The target is a DUF3887 domain-containing protein.

Target sequence: MSFSTVDFKVFEKKLASAVDSAGSLDEIEAWLRAQQGVKSVQLTDYLMKSNPPQREFIVEFKMQNGSTVKKIVNIFDLGNRQFEFHELRDE

Starting nanobody, numbered sequentially along the chain: EVQLVESGGGLVQTGDSLRLSCAASGSTISDSSMAWFRQAPGKQRELVARVNKDGTAGYADFAKVRFTISRDTAKQTVYLQMSSLRPEDTAVYYCAVFSENRLYWGQGTQVTVSS

Predicted starting complex, target first:
């Protein structure tokens, strides 16, 4: 299955819910890899110094037109194995 | 836009209980996760407790037994019930709301626990 622009809004809501209940970054990564239309997932070693700090996944999507799009997923790391979704953004 | 106002802080004795409140205005918080953080002098702000939109709560290890987070959706308010307070709990306590791509903070309320 491939993505359209409207699909990213739906994906974002599902992602936020998955992050909300996750107990590790590995669980978030596994959830991302399991979604139809996701070609690859990479948790980077970048730590954004915000409050709370953020972690970053690079995610590749297969689009309906056959192209591939890379997006960034930013996750707040709250500590104590708890996370909140921040955003899905370009670049 | 969400505005958050904490209240209920103060000076208490070791062993006392205290209930913090965080009132939200502007936007509805029913679809948001809400949390309490604290920051003691010279330390980083740390999670105390978090409640999801479905009411599921998560706690820092130090808070699991002694603190309870709850929400009253009708009043757009989140609470932190603290019991068996210790001097180590002295900090500014901050309310936070995670609302669709935004993080909102309250101004903080001081809790001071004397021996």
């Amino acid at each position: 299955m491939s993505f359209s622009t409207v699909d990213f809004k739906v994906f974002e809501k599902k992602l936020a819910s998955a992050v909300d209940s996750a107990g590790s970054l590995d669980e978030i990564e596994a959830w991302l890899r399991a979604q139809q239309g996701v070609k690859s997932v990479q948790l980077t070693d970048y730590l954004m110094k915000s409050n709370p700090p953020q972690r970053e996944f690079i995610v590749e999507f297969k689009m309906q037109n056959g192209s591939t799009v890379k997006k960034i997923v930013n996750i707040f790391d709250l500590g104590n194995r708890q996370f909140e979704f921040h955003e899905l953004r370009d670049e | 836009e969400v505005q958050l106002v904490e209240s209920g802080g103060g000076l208490v004795q070791t062993g006392d209980s205290l209930r913090l409140s965080c009132a939200a205005s502007g936007s509805t918080i029913s679809d948001s996760s809400m949390a309490w953080f604290r920051q003691a002098p010279g330390k980083q702000r740390e999670l105390v407790a978090r409640v999801n939109k479905d009411g599921t709560a998560g706690y820092a290890d130090f808070a699991k037994v002694r603190f309870t987070i709850s929400r009253d959706t009708a009043k757009q308010t989140v609470y932190l019930q603290m019991s068996s307070l210790r001097p180590e709990d002295t900090a500014v306590y901050y309310c936070a709301v995670f609302s669709e791509n935004r993080l909102y903070w309250g101004q903080g309320t001081q809790v001071t626990v004397s021996s």

All structures and outcomes here are computed predictions, untested by experiment.

How does the starting nanobody respond to changing serine 33 to phenylalanine in CDR1 and asparagine 101 to isoleucine in CDR3?

Result: The design scores far below the start, which remains the baseline. No reliable pose emerges. Phenylalanine cannot supply Ser33's hydrogen bond to target Glu84, a possible cause, though isoleucine may contribute.

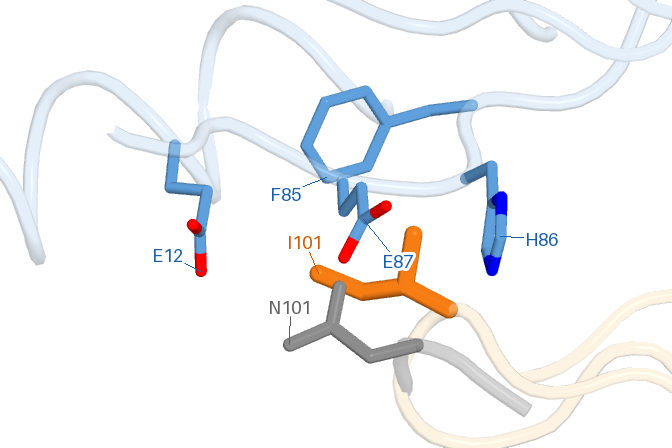
Asparagine 101 to isoleucine, overlaid on the earlier pose near target Glu12, Phe85 and His86, with the old side chain gray, the new orange and target residues blue. Only one of the repeated predictions is pictured each time, with dashes for its possible hydrogen bonds; the description keeps to bonds found in a majority of the models.

What about serine 33 to aspartate, with glycine 58 to lysine in CDR2?

Result: The pair is predicted to be strongly deleterious, and the pose is again uncertain. Aspartate would put a negative charge beside target Glu84, so repulsion is plausible. Lysine's effect where Gly58 grazed target Gln82 is unknown.

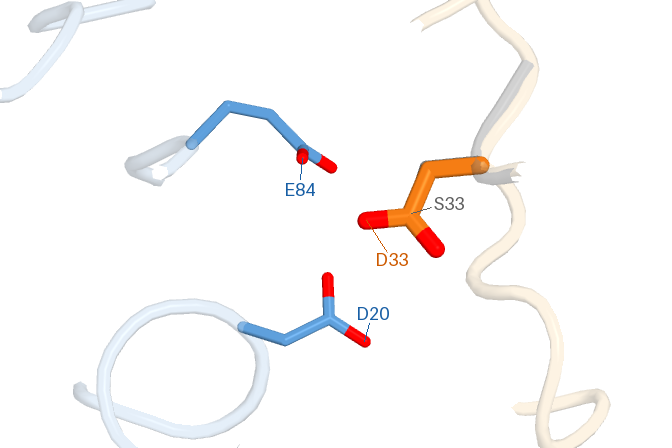
Serine 33 to aspartate, overlaid on the earlier pose near target Asp20 and Glu84.

What follows from threonine 56 to arginine in CDR2 and asparagine 101 to glycine?

Result: This design outperforms the baseline in silico and replaces it. Asn101 only brushed the target, whereas the Gly101 backbone hydrogen-bonds to target His86, perhaps because glycine lets the loop approach more closely. Arg56 just reaches target Ser21.

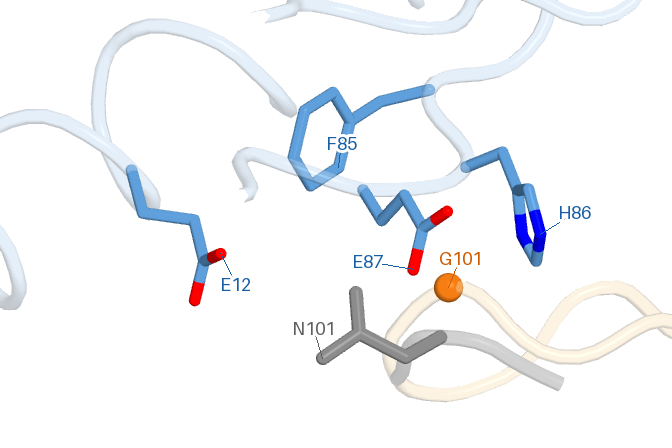
Asparagine 101 to glycine, with target Glu12, Phe85 and His86.

Do isoleucine 29 to valine in CDR1 and asparagine 52 to valine in CDR2 help or hurt?

Result: They are predicted to boost binding, and both are kept. Val52 rests against target Asp20 without asparagine's hydrogen bond, suggesting that bond is dispensable. The binder's Arg50 shifts its packing from target Gln82 to Leu78 and Glu84, and its Asp54 no longer sits close to the like-charged Asp20. Position 29 makes no lasting contact either way.

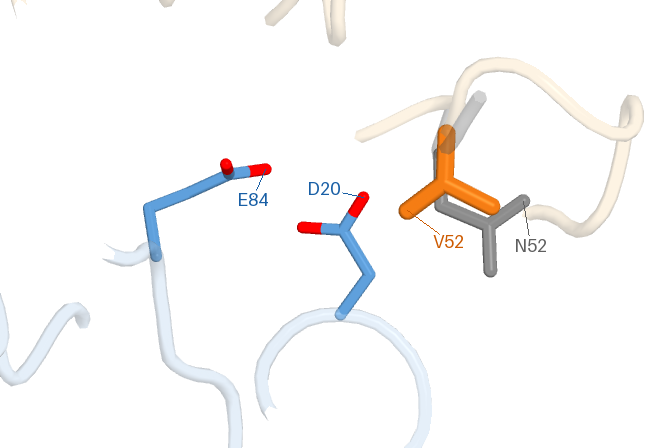
Asparagine 52 to valine, with target Asp20 and Glu84.

What is the effect of lysine 53 to proline and aspartate 54 to serine in CDR2, plus glutamate 100 to arginine in CDR3?

Result: The set is predicted to be neutral and is not adopted. Position 53 trades a glancing contact with target Ser17 for one with Asp20, while positions 54 and 100 stay unengaged.

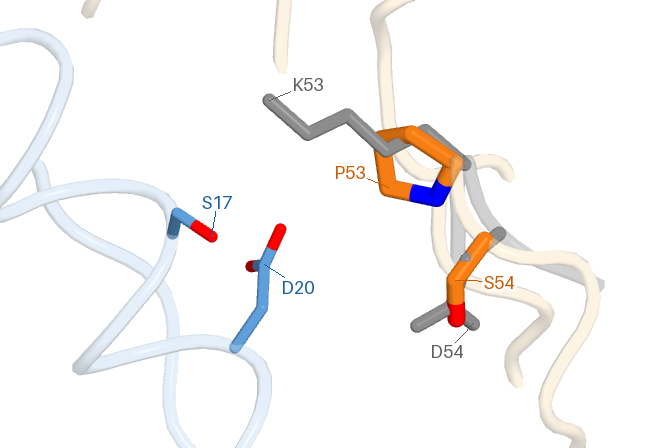
Lysine 53 to proline and aspartate 54 to serine, with target Ser17 and Asp20.

Suppose valine 52 to proline accompanies lysine 53 to proline and glutamate 100 to arginine?

Result: The design scores below the baseline. The binder's Pro52 still meets target Asp20, but its Leu47 and Arg50 lose their packing against Leu78, and Arg50 also against Glu84. Since the other two replacements appeared in a neutral set, suspicion falls on proline at 52, which may constrain the loop unfavorably.

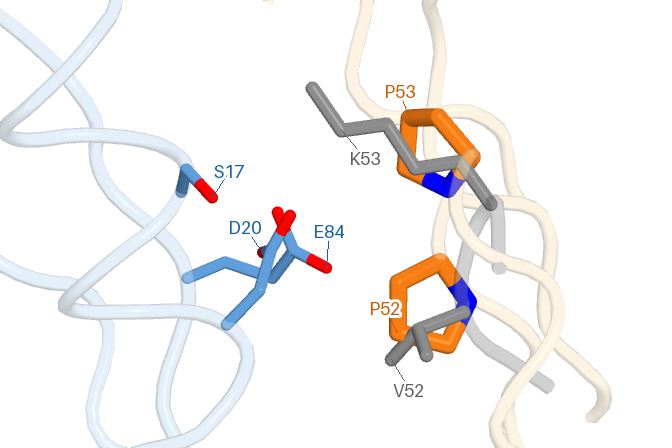
Valine 52 to proline and lysine 53 to proline, with target Ser17, Asp20 and Glu84.

How does serine 32 to tyrosine in CDR1 fare alongside serine 99 to glycine, glutamate 100 to arginine and arginine 102 to serine in CDR3?

Result: This design is expected to be a stronger binder and becomes the baseline. Arg100 now lies against target Glu12 and Phe85, and Gly101 bonds backbone to backbone with target His86. Gly99 and Ser102 skim His86, framework Phe37 meets target Pro52, and Tyr32 has no stable contact. Arg100 made no steady contact in earlier designs, so its smaller neighbors may help it settle near the acidic Glu12.

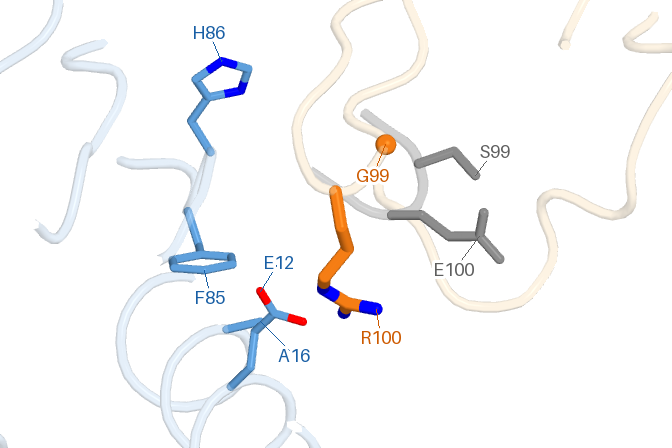
Glutamate 100 to arginine and serine 99 to glycine, with target Glu12, Phe85 and His86.

What happens with arginine 56 to tyrosine and glycine 99 to histidine?

Result: The design underperforms badly in silico. In this baseline Arg56 hydrogen-bonds to target Ser21, whereas Tyr56 merely grazes Asp20. His99 finds no partner, and the binder's Arg100 leaves target Phe85, so either loop could be responsible.

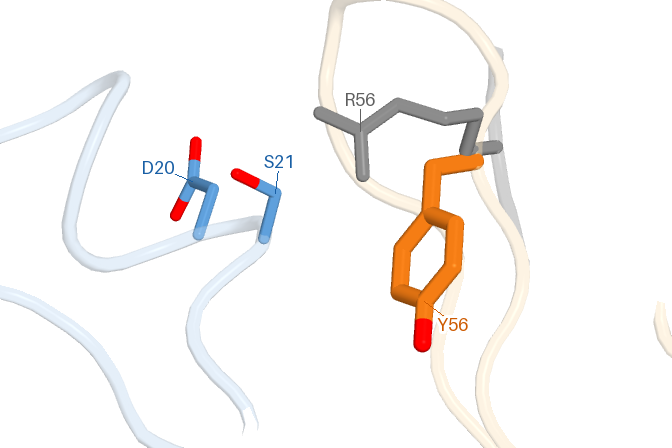
Arginine 56 to tyrosine, with target Asp20 and Ser21.

How do glycine 101 to tyrosine and serine 102 to proline affect the design?

Result: They are predicted to diminish binding sharply. The backbone bond to target His86 disappears, and the binder's Arg100 and Leu103 lose target Phe85 and Phe76, respectively. A bulky ring followed by rigid proline probably reshapes CDR3.

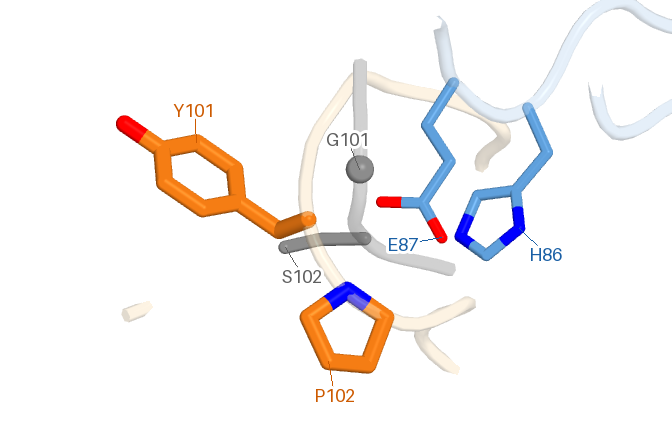
Glycine 101 to tyrosine and serine 102 to proline, with target His86 and Glu87.

And arginine 100 to glycine with glycine 101 to aspartate?

Result: The design falls far below the baseline in score. Gly100 has no side chain to lay against target Glu12 and Phe85, and Asp101 only brushes His86, without the backbone bond. Its charge may also suit the nearby target Glu87 poorly.

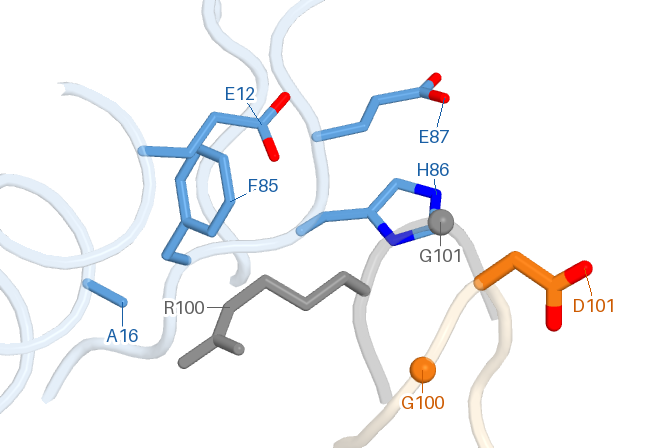
Arginine 100 to glycine and glycine 101 to aspartate, with target Glu12, Phe85, His86 and Glu87.

What comes of glycine 101 to phenylalanine and leucine 103 to isoleucine in CDR3?

Result: A weaker binder is expected. Phe101 retains a hydrogen bond from its backbone to target His86, and Ile103 keeps target Phe76 while adding Pro52. However, the binder's Phe37 loses Pro52 and its Arg100 loses Phe85, suggesting a less favorable fit.

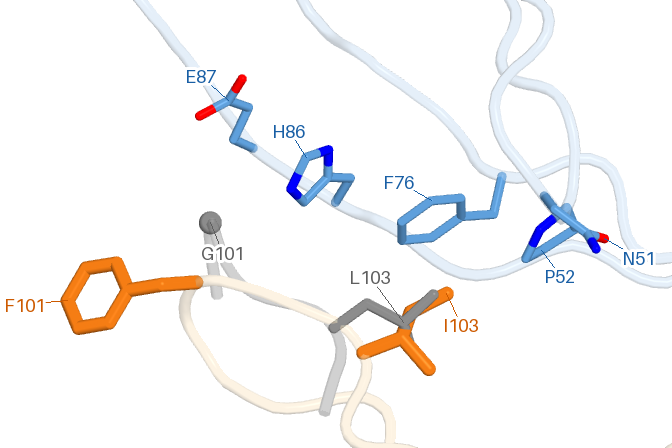
Leucine 103 to isoleucine and glycine 101 to phenylalanine, with target Pro52, Phe76 and His86.

Where do phenylalanine 98 to valine and glycine 99 to serine leave CDR3?

Result: The replacements are predicted to be highly deleterious. Phe98 spans target Phe76, Leu78 and Glu84, but the shorter valine misses Leu78, probably covering this largely hydrophobic patch less well. Ser99 makes only faint contacts.

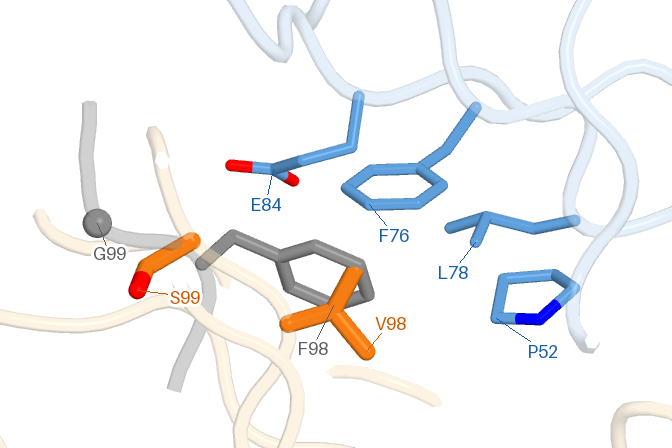
Phenylalanine 98 to valine and glycine 99 to serine, with target Phe76, Leu78 and Glu84.

What about phenylalanine 98 to isoleucine, arginine 100 to histidine and glycine 101 to histidine?

Result: In silico, this design greatly underperforms the baseline. The contacts do little to explain it: all three positions keep their partners, and His101 adds target Glu87, although the binder's Phe37 loses target Pro52.

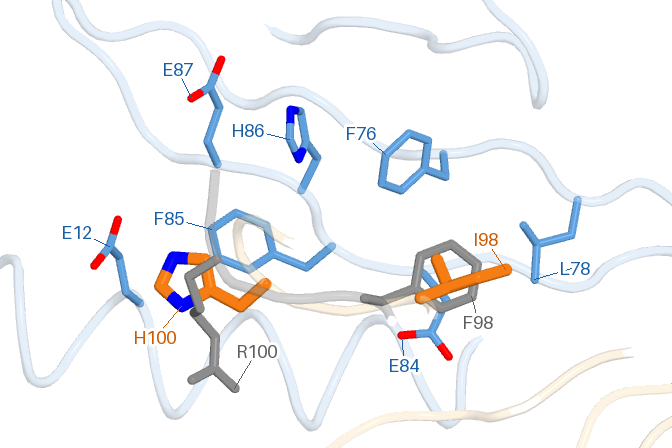
Phenylalanine 98 to isoleucine and arginine 100 to histidine, with target Glu12, Phe76, Leu78 and Phe85.

How does the design respond to serine 33 to histidine and valine 52 to lysine?

Result: Binding is predicted to diminish greatly. His33 hydrogen-bonds to target Asp20 instead of Glu84, and Lys52 forms a salt bridge with Asp20. Meanwhile, the binder's Arg50 loses its bond to the Asp20 backbone, and Arg56 its bond to target Ser21. The larger side chains may crowd out established interactions.

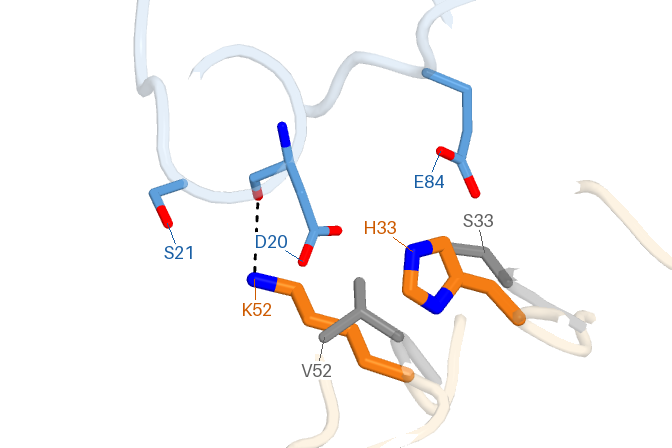
Serine 33 to histidine and valine 52 to lysine, with target Asp20, Ser21 and Glu84.

What do phenylalanine 98 to tyrosine and glycine 99 to tyrosine bring?

Result: The design is expected to be a much weaker binder. Tyr98 gains a hydrogen bond to the target Phe85 backbone but abandons Phe76 and Leu78. Tyr99 makes no lasting contact, and Gly101 no longer pairs with the target His86 backbone, suggesting a displaced loop.

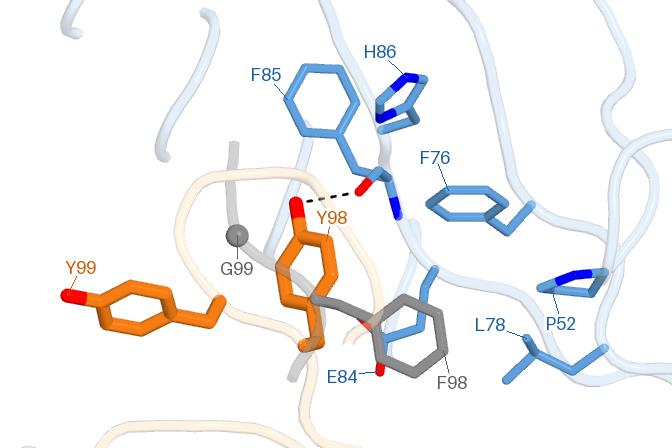
Phenylalanine 98 to tyrosine and glycine 99 to tyrosine, with target Phe76, Leu78 and Phe85.

How does threonine 28 to aspartate in CDR1 combine with lysine 53 to proline and glycine 58 to leucine?

Result: The combination is predicted to be beneficial and becomes the baseline. Pro53 and Leu58 lightly touch target Asp20, with Leu58 also brushing Gln82, while Asp28 stays unengaged. The binder's Leu47 regains packing against target Gln82, and Arg50 against Leu78. Those contacts also return in poorer designs, so they cannot fully explain the gain.

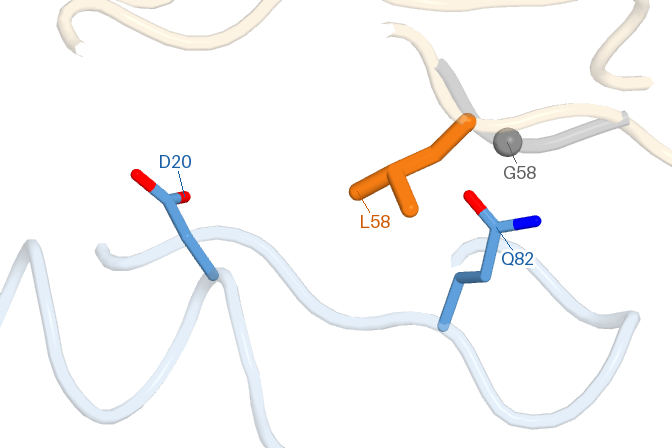
Glycine 58 to leucine, with target Asp20 and Gln82.

What happens with arginine 50 to lysine in CDR2, glycine 99 to lysine and leucine 103 to isoleucine?

Result: The design scores far below the baseline. Lys50 preserves the salt bridges to target Asp20 and Glu84 but loses hydrogen bonds to Gln82 and the Asp20 backbone. Arginine's broad guanidinium group probably serves these partners better than a single amine. Lys99, with no steady contact, and Ile103, adding target Pro52, may share responsibility.

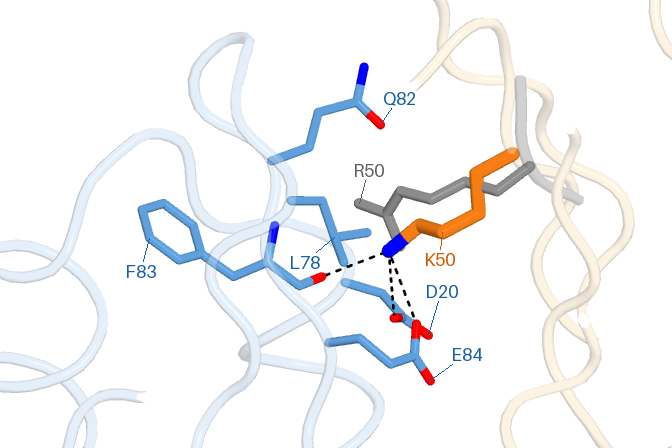
Arginine 50 to lysine, with target Asp20, Gln82 and Glu84.

What follows from serine 33 to tyrosine and tyrosine 59 to methionine in CDR2?

Result: The pair is predicted to be severely deleterious, with no dependable pose. Tyr59 bonded to target Gln82 through its backbone, which methionine could also offer. A ring replacing the small Ser33 beside target Glu84 therefore seems the likelier problem.

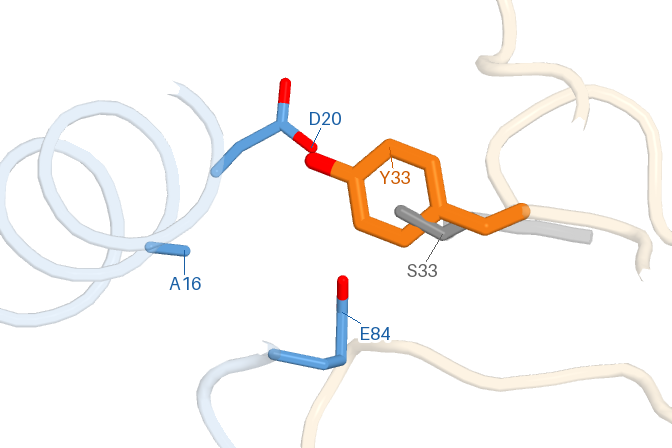
Serine 33 to tyrosine, with target Ala16, Asp20 and Glu84.

How do arginine 56 to serine, phenylalanine 98 to arginine, glycine 99 to tyrosine and arginine 100 to methionine fare together?

Result: A far weaker binder is expected, and the model cannot place it reliably. The replacements remove side chains that engaged target Ser21, Glu12 and Phe85, and would put a charge against Phe76 and Leu78. Their effects cannot be separated.

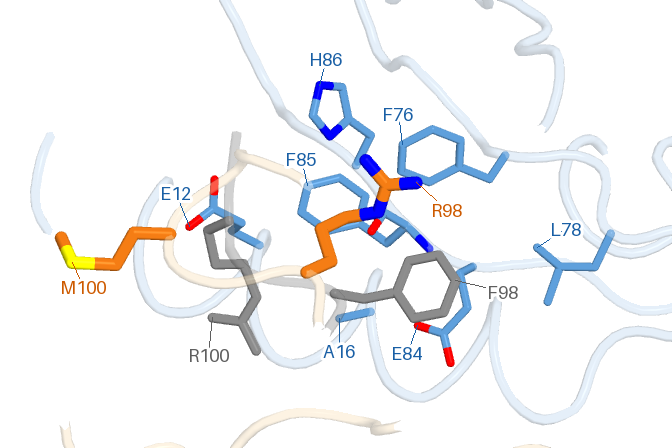
Phenylalanine 98 to arginine and arginine 100 to methionine, overlaid on the earlier pose near target Glu12, Phe76, Leu78 and Phe85.

The best design overall scores far above the start and has a confidently predicted interface. It carries Asp28, Val29, Tyr32, Val52, Pro53, Arg56, Leu58, Gly99, Arg100, Gly101 and Ser102.

Final sequence: EVQLVESGGGLVQTGDSLRLSCAASGSDVSDYSMAWFRQAPGKQRELVARVVPDGRALYADFAKVRFTISRDTAKQTVYLQMSSLRPEDTAVYYCAVFGRGSLYWGQGTQVTVSS

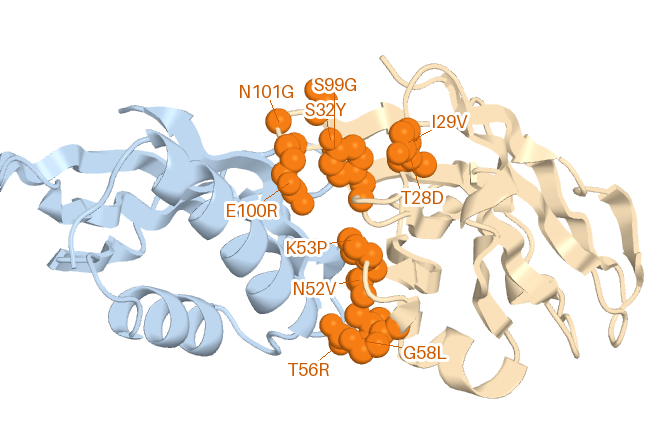
The final complex, with the target pale blue, the binder pale orange and side chains that differ from the start as orange spheres.

Because replacements come in groups, preferences at single positions are inferences. Around the target's acidic Asp20 and Glu84, the predictions favor Arg50 bridging both, a small polar Ser33 bonding to Glu84, and a compact Val52 against Asp20, with Arg56 reaching target Ser21. The target's Phe76, Leu78 and Pro52 suit hydrophobic partners: the binder's Phe98, Leu103, Leu47 and Phe37. In CDR3, glycines at 99 and 101 appear to let Arg100 lie against target Glu12 and Phe85 while the backbone pairs with His86.

The predictions disfavor bulk or negative charge at binder position 33, proline or lysine at 52, lysine at 50, the tested alternatives to Phe98, and side chains in place of either CDR3 glycine. A new hydrogen bond or salt bridge seems a poor trade when it disturbs these contacts.